User: The target is a glutaredoxin from Pseudomonadota: MQHTEIYFKTWCPYSQNALALLDKKGVSYTAIDVTNDLPRELEMRERTGRTSVPQIFIGELHVGGFDDINALDKSGKLDELLAGEDATVAA
The starting binder is a nanobody: EVQLLESGGGEVQPGGSLRLSCAASGFTFSSSLMSWYRQAPGKQREWVSVITRDGETYYAESVKGRFTISRDNAKNTLYLQMSSLRAEDTAVYYCARLDRRSGGRPEWSWGQGTLVTVKP

A model of the two together, with the target as the first chain:
């Protein structure tokens, strides 16, 4: 089981949608609230090269934001990633 | 072993001042991003202030103008000067270090905390 992390802001609709998707999958994840936490936001920016939320990791894979994880879900690849399969190898 | 040891907490009247210290060991203090967080009872830990290795400082909106973060690299010590204290500043205050790692997830180190109580 790969460990899932999400950087989010409480007021952001895309963040809310990404959290809801992860909840629907029923997997354990670490939610990192950066709404008023500059060092955590700087961590996200260094780790991803991005300034926007949400940002989602499954293991060491940077999935991206809500549109990215939603696309993986629609293609069926998200379940494989959450289960710990290497989607690049399986493809 | 990374160690962060906070001190300087106590009881103070509203409008009062305290200075918190954090003695650091087990890492290169002068090259580290250092921060203060706080946690009031029944609430989530929240960020208070950060100081970069180059001495740039940033503050949460709720403490701007009242708190000053500083560092003494020769003594491996982080400070938080708190003034104009209010009841909502009552919390356990934590020293935190963010360990930057090339190509990987940054790691956090936390102290045990020091209690600040602002009483009427």
């Amino acid at each position: 089981m790969q460990h899932t992390e999400i950087y989010f802001k409480t007021w952001c609709p895309y963040s809310q949608n990404a959290l809801a998707l992860l909840d629907k999958k029923g997997v354990s994840y670490t939610a990192i609230d950066v709404t008023n936490d500059l060092p955590r936001e700087l961590e996200m920016r260094e780790r991803t090269g991005r300034t926007s939320v949400p940002q989602i990791f499954i293991g060491e894979l940077h999935v991206g934001g809500f549109d990215d994880i939603n696309a993986l879900d629609k293609s069926g690849k998200l379940d494989e990633l959450l289960a710990g399969e290497d989607a690049t190898v399986a493809a | 072993e990374v160690q962060l040891l906070e001190s300087g907490g106590g009881e103070v009247q509203p409008g009062g001042s305290l200075r918190l210290s954090c003695a650091a060991s087990g890492f290169t203090f002068s090259s580290s991003l250092m921060s203060w967080y706080r946690q009031a009872p029944g609430k989530q830990r929240e960020w208070v202030s950060v100081i970069t290795r180059d001495g740039e400082t940033y503050y949460a909106e709720s403490v701007k103008g009242r708190f000053t973060i500083s560092r003494d690299n020769a003594k491996n010590t982080l400070y938080l000067q708190m003034s104009s204290l209010r009841a909502e500043d009552t919390a356990v205050y934590y020293c935190a270090r963010l360990d930057r790692r090339s190509g990987g997830r940054p790691e956090w180190s936390w102290g045990q905390g020091t209690l600040v109580t602002v009483k009427p």
Where do they meet?

Advisor: The target site comprises loop residues N36 and D37, helical residues L38, P39, R40, L42, E43, E46 and R47, and strand residues E5 and Y7. Numbering is sequential along each chain, not an antibody scheme. All structures and binding outcomes here are computed, not measured.

User: Binder R105, in CDR3, forms a salt bridge with target E5 but lies near target R47, a like charge. How does R105E affect affinity?

Advisor: Predicted affinity decreases, and no reliable pose emerges. Repulsion from E5 probably outweighs any attraction to R47. The starting sequence remains the working design.

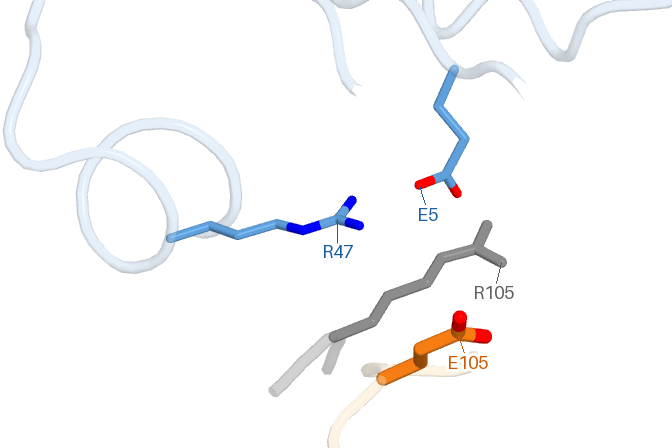
R105E is overlaid on the earlier pose near target E5 and R47, with the old side chain gray, the new orange and target residues blue. The close-ups each come from a single predicted structure, whose polar contacts are dashed; the description keeps to bonds found in a majority of the models.

User: In CDR2, binder V50 rests on target P39, and binder Y58 on target L38. Does V50A with Y58A tighten or loosen the complex?

Advisor: It loosens the modelled complex greatly, leaving the binder's placement uncertain. The alanines probably remove too much hydrophobic surface, though their effects cannot be separated.

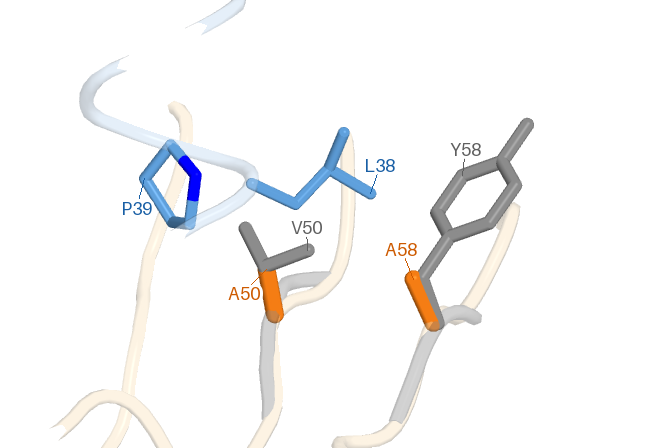
V50A and Y58A are overlaid on the earlier pose beside target L38 and P39.

User: Binder S31, in CDR1, has no steady contact, while R100, in CDR3, pairs with target E46. Would an S31I, R100F candidate lose grip?

Advisor: No, its predicted grip tightens, and it becomes the working design. F100 lies against target L42 and E46, while I31 makes no lasting contact. The ring's nonpolar packing may help, but neither mutation is tested alone.

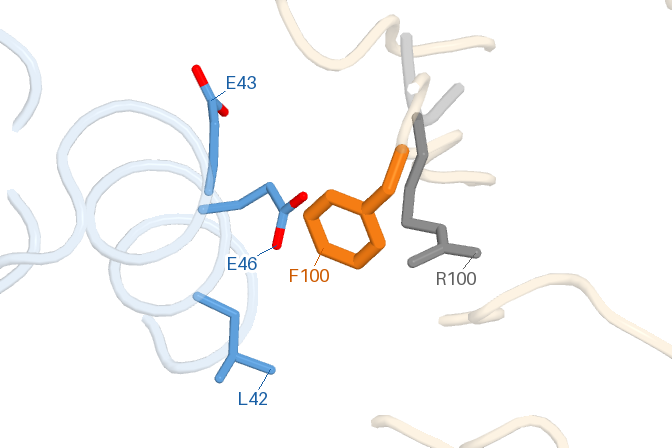
R100F is shown with target L42, E43 and E46.

User: Binder F100 now touches target L42 and E46, and E107, also in CDR3, has no steady partner. After F100R with E107Q, does the binder attach better?

Advisor: No, it is predicted to attach less well. R100 regains the E46 salt bridge but loses L42, and Q107 stays unengaged. This again suggests a preference for packing at 100, though E107Q may contribute.

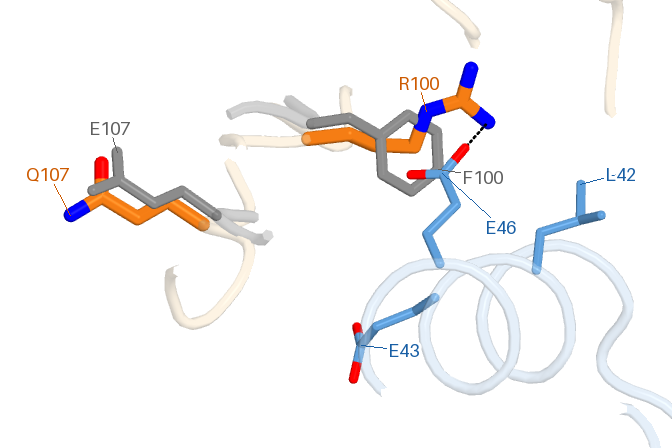
F100R and E107Q are shown with target L42, E43 and E46.

User: In CDR3, binder L98 touches target E43, while R105 pairs with target E5 and leans on R47. Evaluate L98M with R105E.

Advisor: Predicted affinity falls sharply, with no dependable pose. The charge reversal is already unfavorable alone, and methionine's share is unknown.

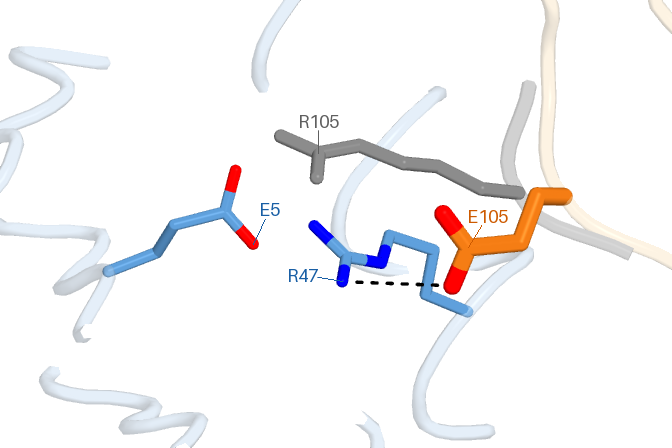
R105E is shown with target E5 and R47.

User: Does R105K, at that same position between target E5 and R47, tighten or loosen the complex?

Advisor: Neither; the modelled complex is about as stable. Lysine keeps the salt bridge and the R47 contact, suggesting that either long, positive side chain serves. The working design keeps R105.

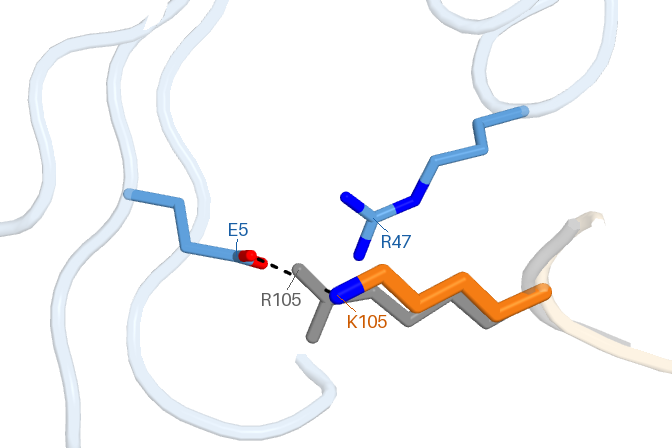
R105K is shown with target E5 and R47.

User: Binder W108, in CDR3, lies against target P39, R40 and E43 and hydrogen-bonds to E43. Would W108R lose grip?

Advisor: Yes, its predicted grip loosens greatly, and no clear pose remains. Arginine can donate hydrogen bonds, but probably cannot replace the broad indole ring, and it may repel R40.

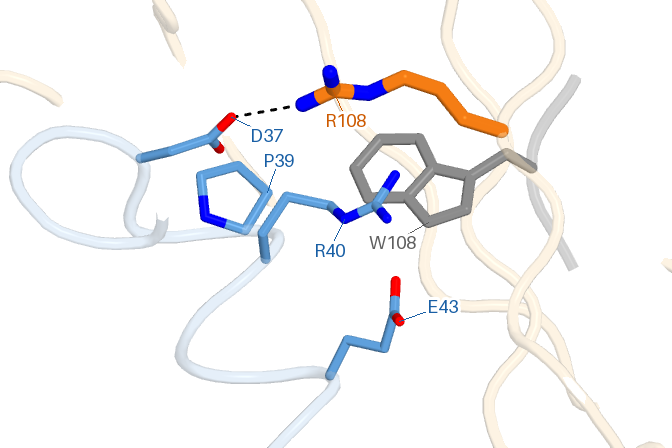
W108R is shown with target D37, P39, R40 and E43.

User: Binder V50 and W108 both touch target P39. Does V50L with W108A improve attachment?

Advisor: No, predicted attachment is far poorer, without a trustworthy pose. Losing the indole is a plausible cause, though the larger leucine could also crowd P39.

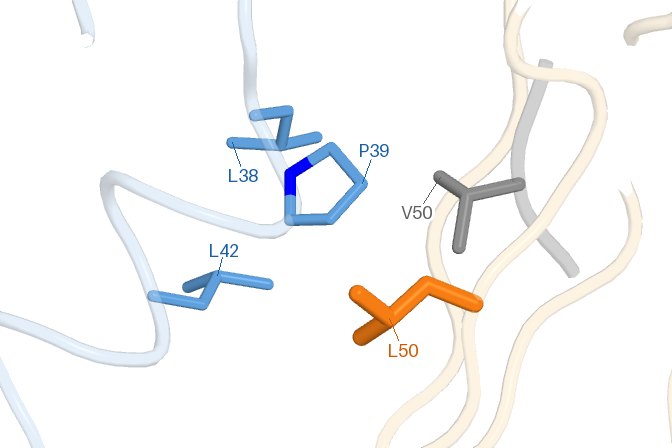
V50L is shown with target L38, P39 and L42.

User: Evaluate R105S, which replaces the binder arginine spanning target E5 and R47.

Advisor: Predicted affinity decreases greatly. Serine loses the salt bridge and only grazes R47, apparently lacking both the reach and the charge for this spot.

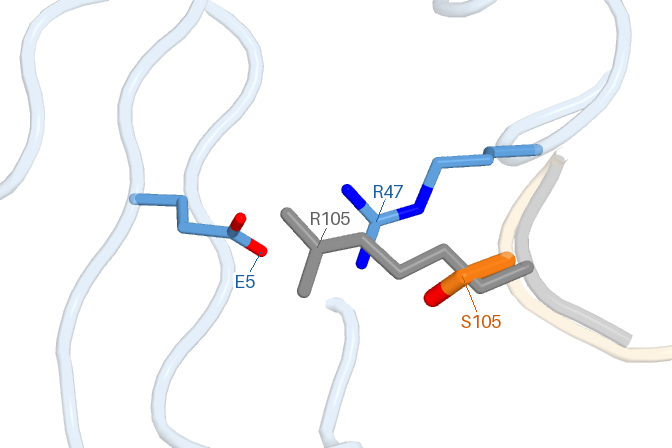
R105S is shown with target E5 and R47.

User: Binder Y58 contacts target L38, and binder F100 contacts target L42 and E46. Does Y58W with F100R tighten or loosen the complex?

Advisor: It loosens the modelled complex severely, and the pose is unresolved. Tryptophan may be too bulky, and removing the phenyl ring may cost packing, but the pair cannot distinguish these causes.

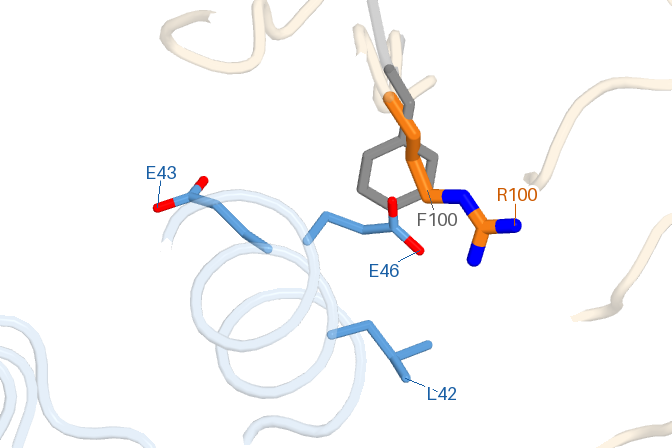
F100R is shown with target L42, E43 and E46.

User: Binder R105 pairs with target E5, and binder W108 covers target P39, R40 and E43. Would an R105F, W108R candidate lose grip?

Advisor: Yes, its computed grip is far weaker, with no settled placement. W108R is highly unfavorable alone, so this says little about phenylalanine at 105.

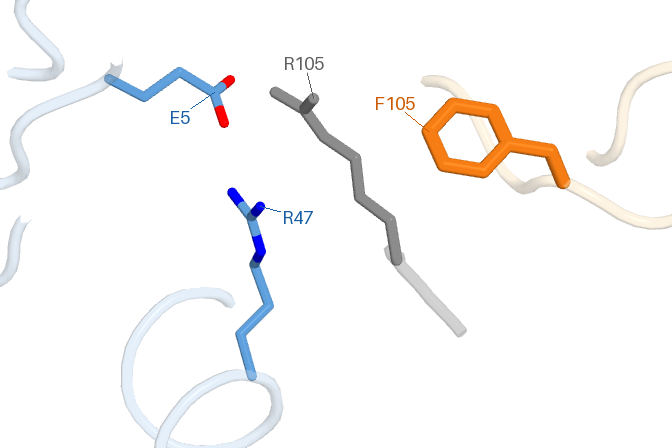
R105F is overlaid on the earlier pose near target E5 and R47.

User: Binder I31 has no steady contact, and Y58 rests on target L38. After I31S with Y58R, does the binder attach better?

Advisor: Yes, it is predicted to attach better, and both mutations enter the working design. R58 still touches L38, plausibly through its aliphatic stem, and the restored S31 stays unengaged. These contacts do not explain the gain.

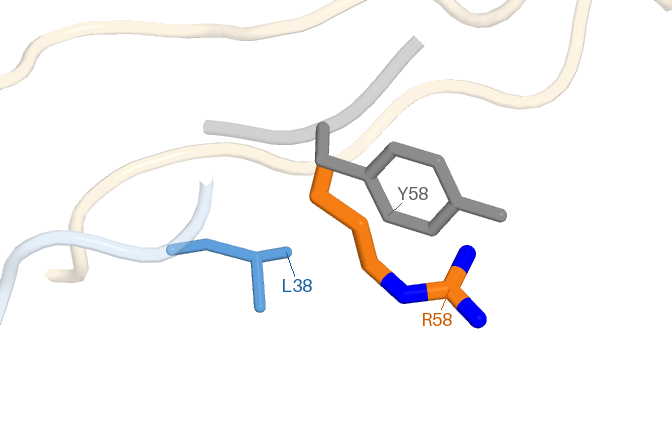
Y58R is shown with target L38.

User: Binder F100 meets target L42 and E46, and binder R105 meets target E5 and R47. What does F100Y with R105Y do to affinity?

Advisor: Predicted affinity drops steeply, and no reliable pose emerges. Losing the charge at 105 would fit the serine result, though the added hydroxyl at 100 may also matter.

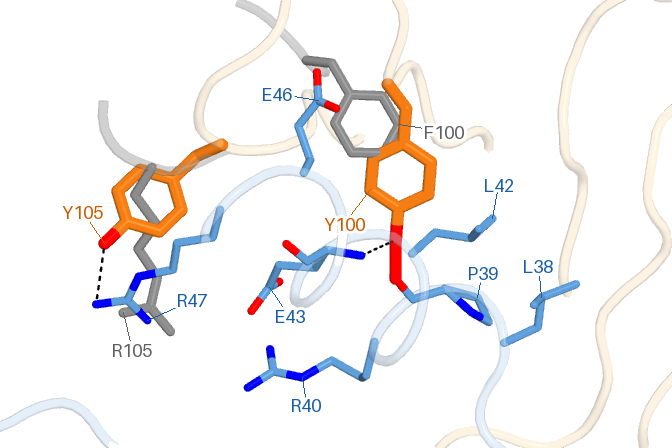
F100Y and R105Y are shown with target L38, P39, R40, L42, E43, E46 and R47.

User: Binder F29, in CDR1, has no steady contact with the target. Does F29D tighten or loosen the complex?

Advisor: It tightens the modelled complex and joins the working design. D29 makes no lasting contact either, but packing shifts elsewhere. Binder L33 and V50 gain target L42, and binder S35 gains target P39. Binder L98, F100 and P106 lose target P39, L42 and E46, respectively. The effect seems indirect, perhaps through a change in how CDR1 sits.

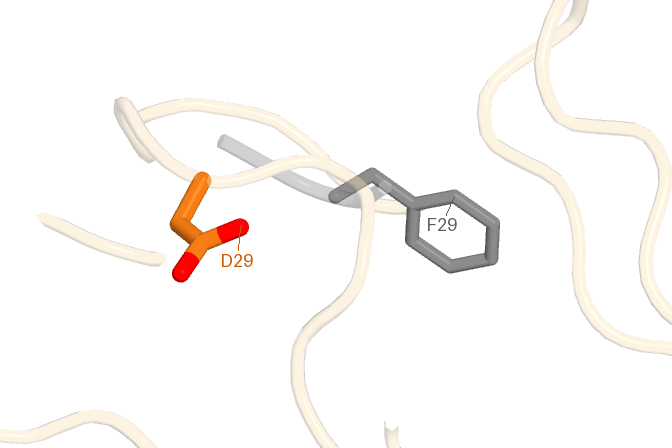
F29D is shown with the old binder overlaid on the new pose and no target residue close enough to draw.

User: Binder V50 now touches target P39 and L42, and binder F100 touches target E46 and R47. Would a V50F, F100W candidate lose grip?

Advisor: Yes, its predicted grip loosens greatly. F50 reaches target L38, P39 and L42, and W100 meets L42 and E46. However, binder L33 and S35 lose their packing, and binder R53 loses a salt bridge to target E46. The added bulk may push these neighbors away.

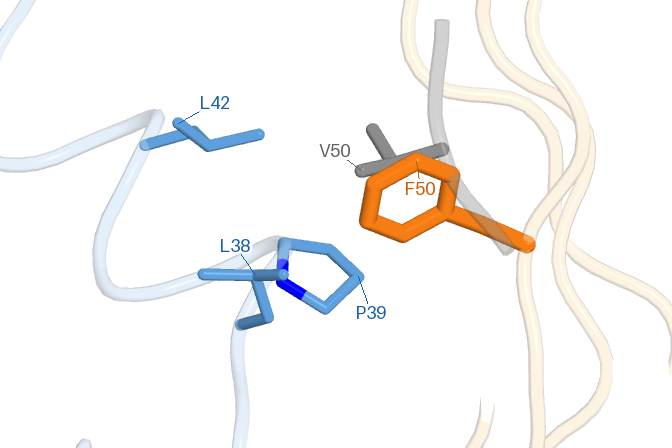
V50F is shown with target L38, P39 and L42.

User: Does the binder attach better after R53S, which replaces that CDR2 partner of target E46?

Advisor: No, predicted attachment is about as before, so R53 stays. Serine makes no steady contact, suggesting that the salt bridge adds little, perhaps because water competes for both charges.

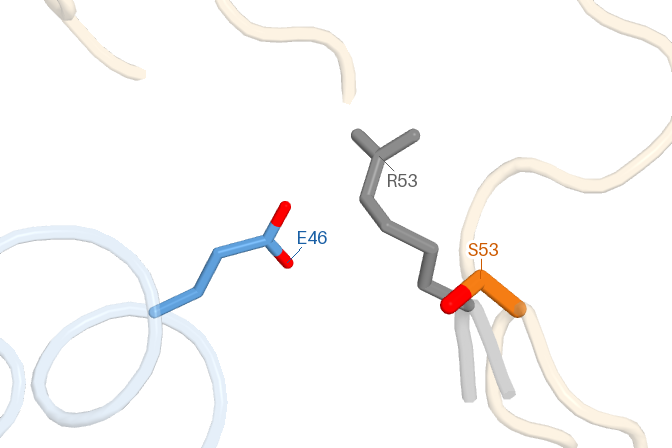
R53S is shown with target E46.

User: Binder W108 rests on target P39 and R40 and hydrogen-bonds to E43. Evaluate W108P.

Advisor: Predicted affinity decreases greatly. Proline keeps only the R40 contact. Binder L98 shifts from target E43 to P39 and R40, and binder R105 parts from target E5 and the charge of R47. The indole probably both anchors the interface and positions CDR3.

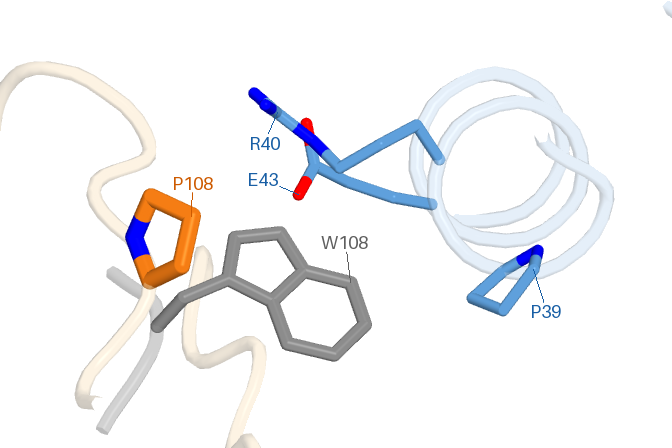
W108P is shown with target P39, R40 and E43.

User: Binder P106, in CDR3, sits against target E43 and R47. Does P106T tighten or loosen the complex?

Advisor: Neither; modelled binding is about the same, and P106 stays. Threonine touches and hydrogen-bonds to E43, and the binder's G104 backbone hydrogen-bonds to R47. Meanwhile, binder R105 loses its E5 salt bridge but escapes R47's charge, so gains and losses may cancel.

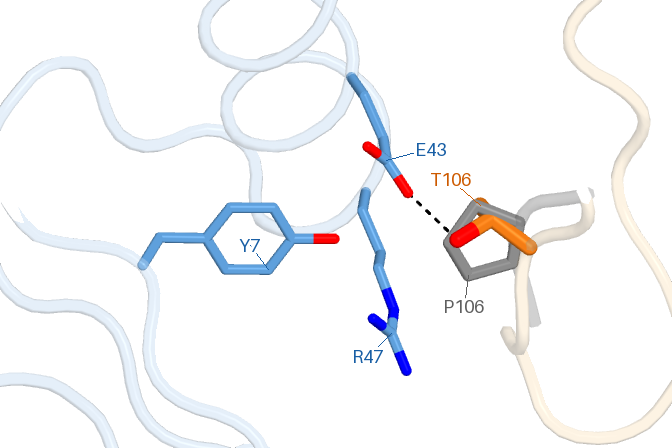
P106T is shown with target Y7, E43 and R47.

User: Binder R53 pairs with target E46. Does R53K improve attachment?

Advisor: No, it is expected to attach about as before, and the working design is unchanged. Lysine only brushes E46, again suggesting that this salt bridge is dispensable.

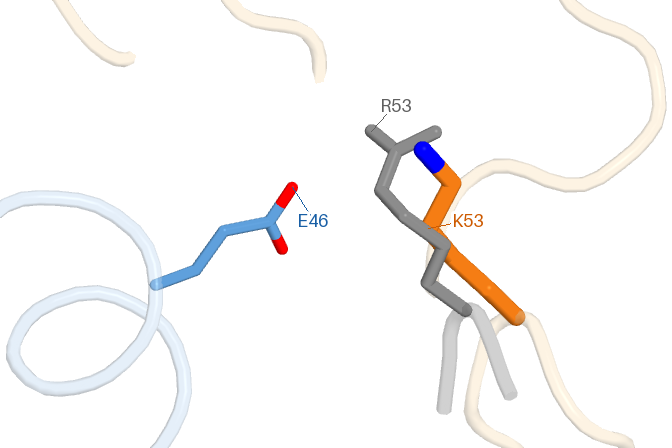
R53K is shown with target E46.

User: Which design is best overall?

Advisor: The working design carrying F29D, Y58R and R100F has a confidently modelled interface and is predicted to bind far better than the start: EVQLLESGGGEVQPGGSLRLSCAASGFTDSSSLMSWYRQAPGKQREWVSVITRDGETRYAESVKGRFTISRDNAKNTLYLQMSSLRAEDTAVYYCARLDFRSGGRPEWSWGQGTLVTVKP

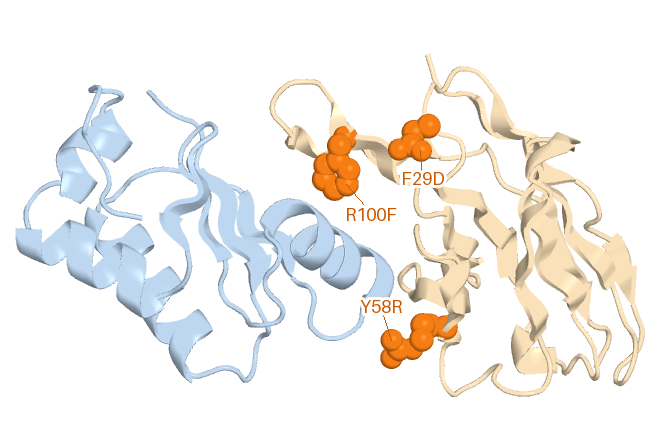
The whole final complex shows the target pale blue, the binder pale orange and side chains differing from the start as orange spheres.

User: What does this target want from a binder?

Advisor: The predictions favor close packing around target L38, P39 and L42, supplied by binder L33, S35, Y37, W47, V50 and R58. Framework Y37 also hydrogen-bonds to target D37, though no mutation tests it. In CDR3, the clearest preferences are tryptophan at 108, against target P39, R40 and E43, and arginine or lysine at 105, near target E5.

They also favor aspartate at binder position 29, away from the interface. Valine at 50, arginine at 58 and phenylalanine at 100 are supported only by paired mutations. Position 53 tolerates serine or lysine, and 106 tolerates threonine. The predictions argue against replacing W108, removing or reversing the charge at 105, trimming 50 and 58 together, or enlarging 50 and 100 together.